User: The target is the biotin carboxyl carrier protein subunit of bacterial acetyl-CoA carboxylase.

Target sequence: MINGREYKSVVKSRKDLLLEKFGSTGAGASGHSDVKAPMPGLVVRVNVAVGDIVEAGQPLLVLEAMKMENEIGSPRNGVVGAVHVADGEAVGKNALLIEIETVESQ

Starting minibinder: SNLLMEFGRVLKKAAAGRMSIGEFERESMRYLRVVRPSAKYRRILKAMTERYIKDPRLPRAFDRALAKVLQ

Predicted structure:
Amino acid sequence: MINGREYKSVVKSRKDLLLEKFGSTGAGASGHSDVKAPMPGLVVRVNVAVGDIVEAGQPLLVLEAMKMENEIGSPRNGVVGAVHVADGEAVGKNALLIEIETVESQ
Amino acid sequence: SNLLMEFGRVLKKAAAGRMSIGEFERESMRYLRVVRPSAKYRRILKAMTERYIKDPRLPRAFDRALAKVLQ
């Protein structure tokens, strides 16, 4: 099938080039991870804001609990979609702190 | 791949001077047309252009791109 190979190399469309760069067409499915307090504590500082690009393990905030400062890290690569707490705020166990957003290719 | 991270890569290139502001605007338009993001997602993208670096030309170029796509 000699012509098939030639046509494959020539027929790459504008749509194919856009898909290579940005993934599938259409609205992407949202991925979402809630970052919750593992224990009650005081938010010492929030290290991130909405729009920040974060990597898995990256420190997002510092929670003082059990007389120790605990860094709370991102569970995945993504972008900060919301911050629900502020410096100096007391939080309970499982309080929603930060939302990490991803949008997967489709 | 993660589409927010792909936009982040485009933004990093522009911020590093490896893409002109006009080129960033055109790439943003292509992204917005292909991805067709929700209003929430568009707000996150705008926040990315504002937070990653403090170059006011990038958020303005993104706004122009969005305006052209929504016309």

Expert: Every structure and effect on binding described here comes from computation, not experiment.

User: What does the binder change Ser1→Trp do? The serine hydrogen-bonds to target Ser105.

Expert: Predicted affinity decreases, so the starting design remains the reference. The tryptophan cannot be placed with confidence, leaving the cause unclear.

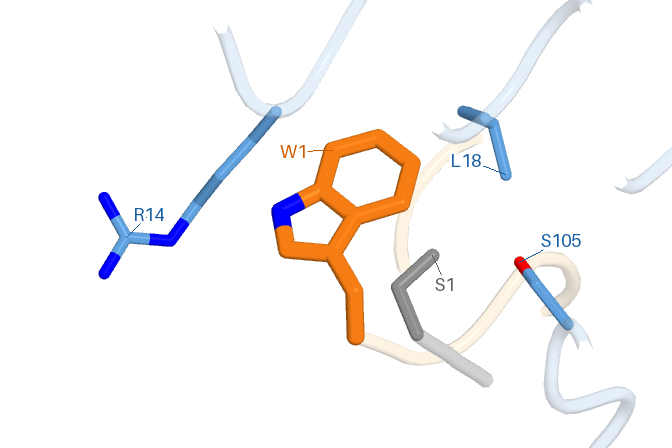
Ser1→Trp with target Arg14, Leu18 and Ser105, showing the old side chain in gray, the new one in orange and target residues in blue. Here and below, any dashes link polar atoms that lie close in one sampled model; the discussion ignores those that don't recur across predictions.

User: And Val34→Ala, in helix 2, where the valine packs against target Leu18?

Expert: It is predicted to be tolerated, though it is not kept. The binder shifts, and alanine only grazes target Leu18, Leu19, Phe22 and Gly23. The valine's packing appears dispensable.

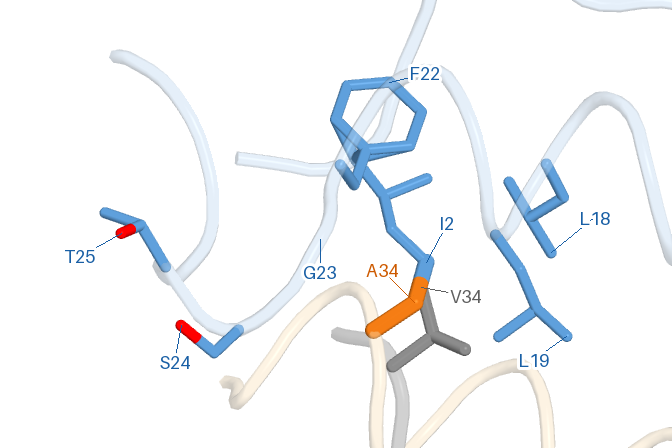
Val34→Ala with target Leu18, Leu19, Phe22 and Gly23.

User: Next door, Val35 just brushes target Phe22 and Gly26. What about Val35→Phe?

Expert: This design ranks far higher and becomes the reference. The ring packs against target Val103, probably reaching nonpolar surface that valine is too short to cover, although binder Ile44 loses target Val79.

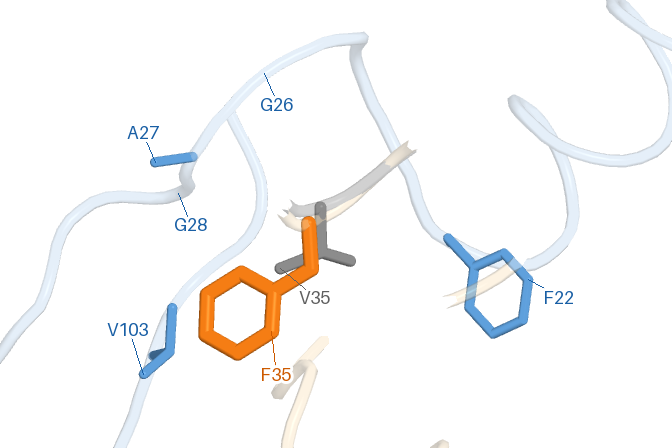
Val35→Phe with target Phe22, Gly26 and Val103.

User: Leu4, in helix 1, lies against target Val79, Glu101 and Val103. How does Leu4→Phe fare?

Expert: Predicted affinity decreases sharply. Phenylalanine touches the same residues, but binder Phe35 loses target Val103 and binder Leu3 loses target Phe22. The larger ring may disturb the packing around it.

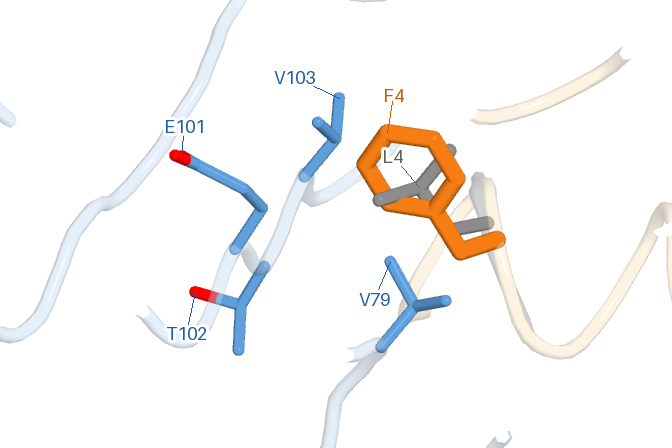
Leu4→Phe with target Val79, Glu101 and Val103.

User: Arg51, in helix 3, packs against target Ala49 and Gly51 and forms a salt bridge with Asp52. What happens with Arg51→Lys?

Expert: The change is predicted to be very damaging. Lysine keeps the salt bridge but loses the packing, suggesting that arginine's reach and flat guanidinium group matter beyond its charge.

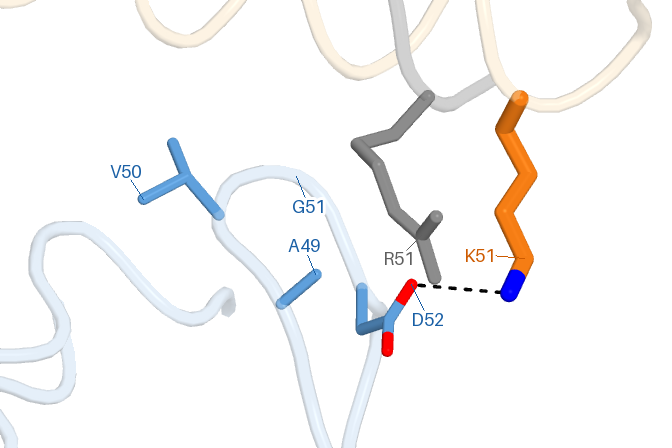
Arg51→Lys with target Ala49, Gly51 and Asp52.

User: What about Arg36→Met, at a loop residue in marginal contact with target Gly26?

Expert: The design ranks about level, and the reference stays. Methionine finds no lasting partner. The pose shifts and polar contacts form elsewhere, without a net benefit.

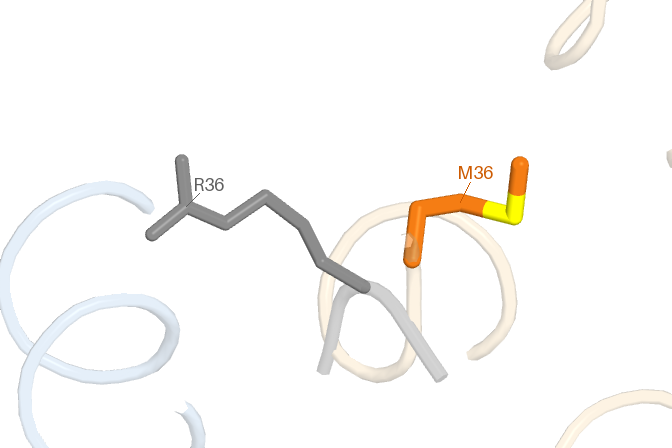
Arg36→Met, with the old binder overlaid on the new pose and no target residue near enough to draw.

User: Ala15, in helix 1, has no consistent target contact. What does Ala15→Ser do?

Expert: Predicted affinity increases, making this the new reference. Serine only skims target Leu19, but the binder moves, bringing its Leu4 and Met5 onto target Phe22 while its Ser1 releases target Ser105. The benefit may come from this repositioning.

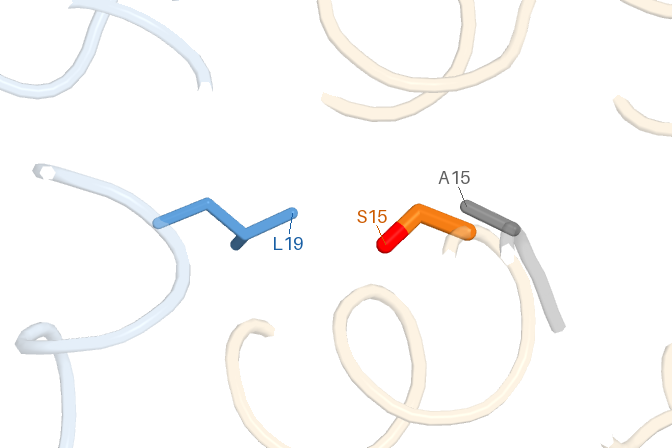
Ala15→Ser near target Leu19, with the old binder overlaid on the new pose.

User: Leu4 now touches target Phe22 as well as Val79, Glu101 and Val103. How does Leu4→Phe do in this setting?

Expert: It ranks lower. The pose shifts, and the ring gains target Thr102 but loses Phe22, as does binder Met5. Leucine seems the better shape here.

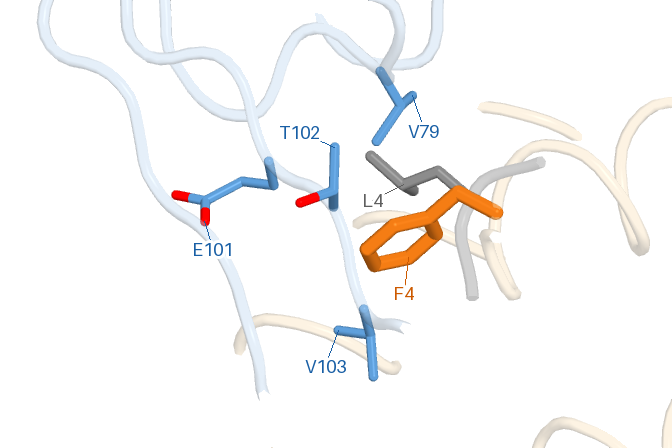
Leu4→Phe with target Val79, Glu101, Thr102 and Val103, the old binder overlaid on the new pose.

User: Lys12, in helix 1, packs against target Leu19 and Glu20 and hydrogen-bonds to the Glu20 backbone. What about Lys12→Pro?

Expert: The design ranks far lower. Proline still touches both residues but cannot donate that hydrogen bond. Lacking a backbone NH, it probably strains the helix too.

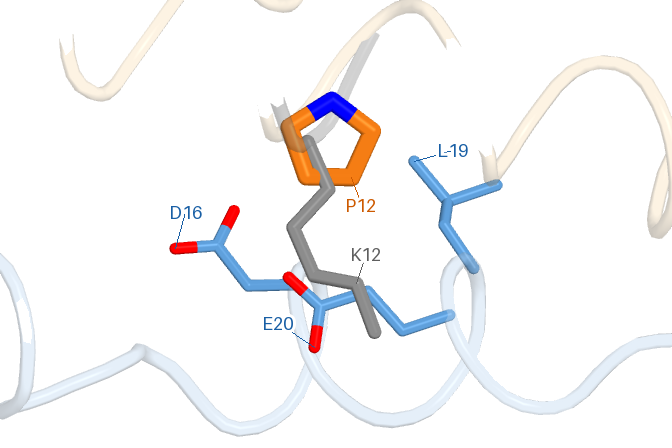
Lys12→Pro with target Leu19 and Glu20, the old binder overlaid on the new pose.

User: And Leu4→Met, at the leucine lying against target Phe22, Val79, Glu101 and Val103?

Expert: Predicted affinity decreases steeply. In a shifted pose, methionine retains only the two valines. Its flexible, unbranched chain may fill the site less snugly.

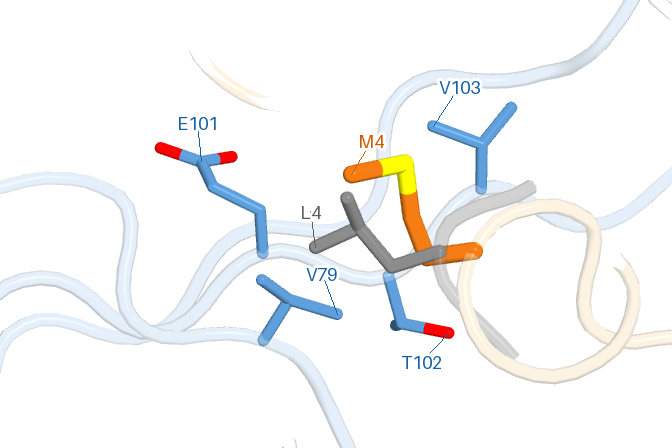
Leu4→Met with target Val79, Glu101 and Val103, the old binder overlaid on the new pose.

User: Tyr52, in helix 3, packs against target Lys15, Leu19, Asp52 and Ile53 and hydrogen-bonds to the Ile53 backbone. What comes of Tyr52→Trp?

Expert: It is predicted to be severely damaging. The binder moves, the hydrogen bond disappears, and tryptophan hardly reaches target Ile53. The bulkier ring apparently cannot reproduce tyrosine's geometry.

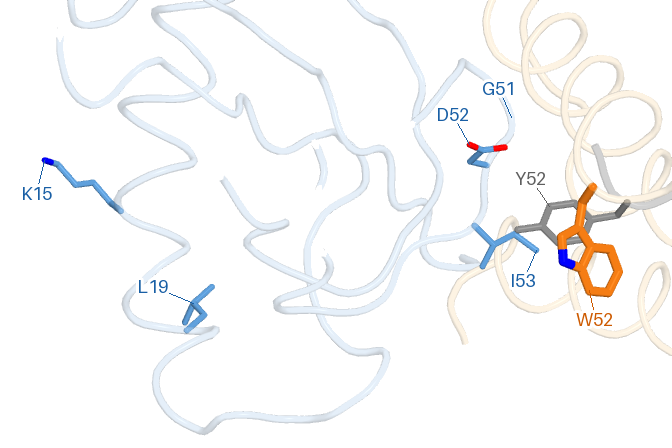
Tyr52→Trp with target Lys15, Leu19, Asp52 and Ile53.

User: How about Leu11→Pro? This helix 1 leucine rests on target Leu19.

Expert: This design ranks much lower than the reference. Proline makes no stable target contact, and binder Leu4 and Met5 leave target Phe22 as the pose shifts. Lost hydrophobic packing and a distorted helix could both contribute.

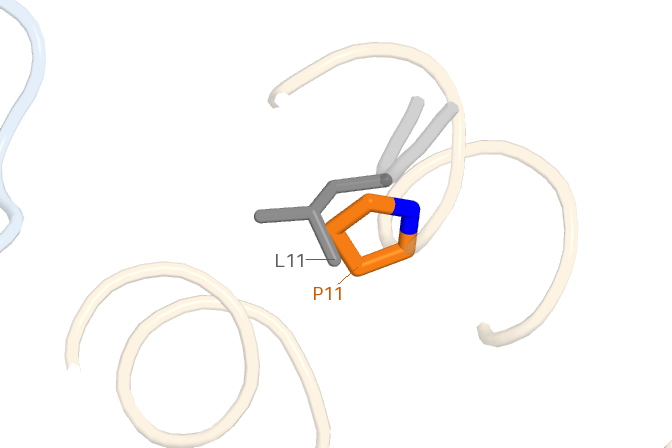
Leu11→Pro, with the old binder overlaid on the new pose and no target residue near enough to draw.

User: Ile21, in helix 2, has no regular contact with the target. What does Ile21→Val do?

Expert: It is predicted to be advantageous and is carried into the reference. Valine has no regular contact either. Elsewhere, binder Asn2 gains a hydrogen bond to target Ser30, and binder Met5 trades target Gly23 for Thr25. The effect is presumably indirect, and the contacts do not show how it arises.

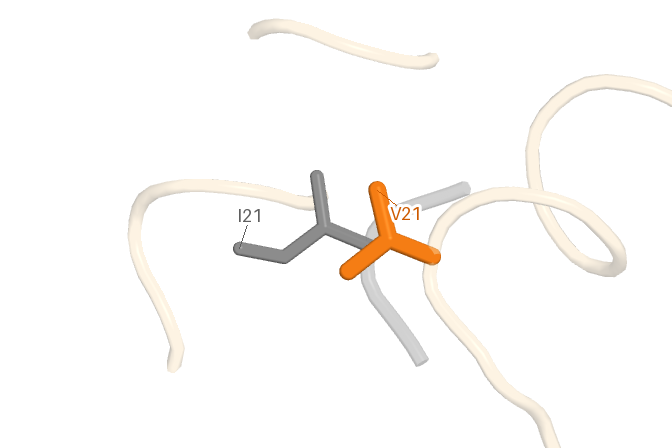
Ile21→Val, with no target residue near enough to draw.

User: What about Tyr52→Phe? Here the tyrosine touches target Lys15, Leu19 and Ile53 and still bonds to the Ile53 backbone.

Expert: Predicted affinity decreases greatly. The binder shifts, and the ring packs against target Ile53 alone. Only the hydroxyl is removed, and tryptophan also loses the hydrogen bond, so that bond probably anchors the pose.

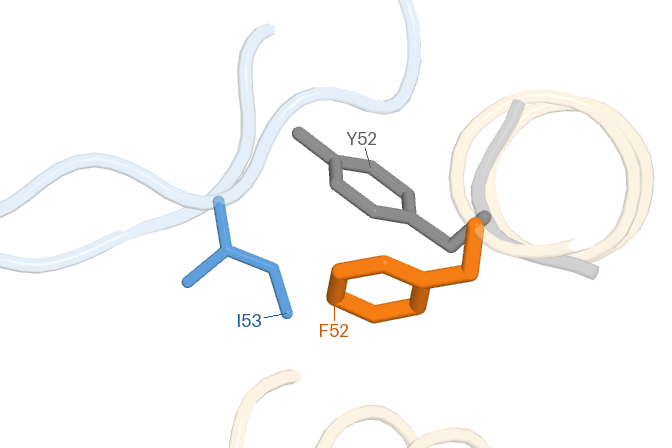
Tyr52→Phe near target Ile53, with the old binder overlaid on the new pose.

User: Leu4 still contacts target Phe22, Val79, Glu101 and Val103. How does Leu4→Met fare with Val21 present?

Expert: It ranks lower. This time methionine keeps target Phe22 and Glu101 but loses both valines, again covering only part of leucine's site.

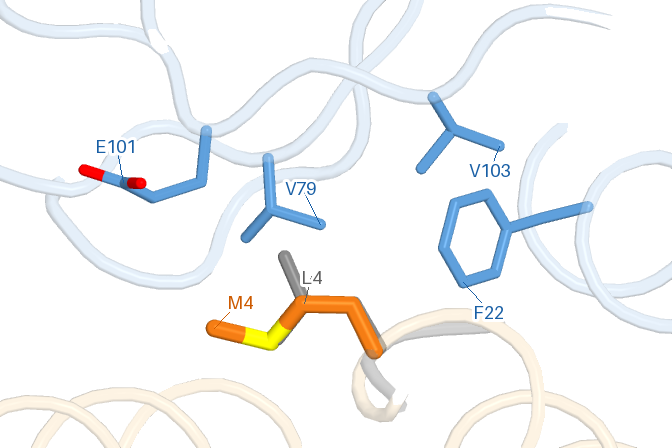
Leu4→Met with target Phe22, Val79, Glu101 and Val103.

User: Asn2, in the N-terminal loop, packs against target Val103 and hydrogen-bonds to Ser30 and the backbones of Gly28 and Ala29. What happens with Asn2→Ile?

Expert: The change is predicted to be damaging. Isoleucine makes only glancing contact with target Gly28. Its nonpolar side chain cannot replace the amide's hydrogen bonds, which likely secure this end of the binder.

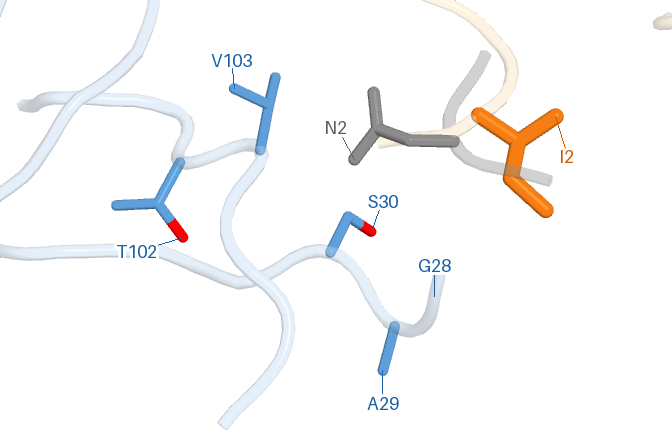
Asn2→Ile with target Gly28, Ala29, Ser30 and Val103.

User: Which design is best overall?

Expert: The one combining Val35→Phe, Ala15→Ser and Ile21→Val. It ranks far above the start, and its interface is predicted with confidence.

Final sequence: SNLLMEFGRVLKKASAGRMSVGEFERESMRYLRVFRPSAKYRRILKAMTERYIKDPRLPRAFDRALAKVLQ

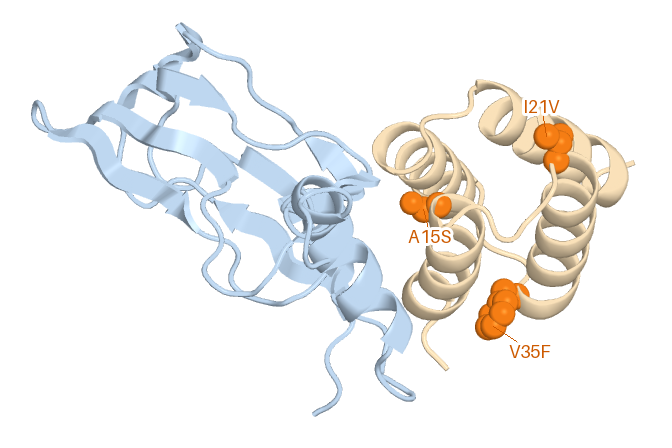
The final complex, with the target in pale blue, the binder in pale orange and the changed side chains as orange spheres.

User: What does this target want from a binder?

Expert: The predictions favor nonpolar packing supported by well-placed polar groups. In helix 1, binder Leu4 spans target Phe22, Val79, Glu101 and Val103, with Met5 alongside. Binder Leu11 covers target Leu19, and binder Lys12 bonds to the target's Glu20 backbone. Just before that helix, the predictions favor asparagine at position 2, facing the target's Gly28 to Ser30 loop.

In helix 3, they favor arginine at 51, for packing as well as a salt bridge to target Asp52, and tyrosine at 52, for its bond to the target's Ile53 backbone. Binder Lys40 and Tyr41 engage target Glu101, while binder Ile44, Ala47 and Met48 add packing, though none of these five is tested by substitution.

Phenylalanine at 35, serine at 15 and valine at 21 are also favored, although none is among the final design's steady contacts, so residues outside the interface deserve attention too. The predictions argue against proline in helix 1, tryptophan at 1, isoleucine at 2, and even similar-looking replacements for Leu4, Arg51 or Tyr52.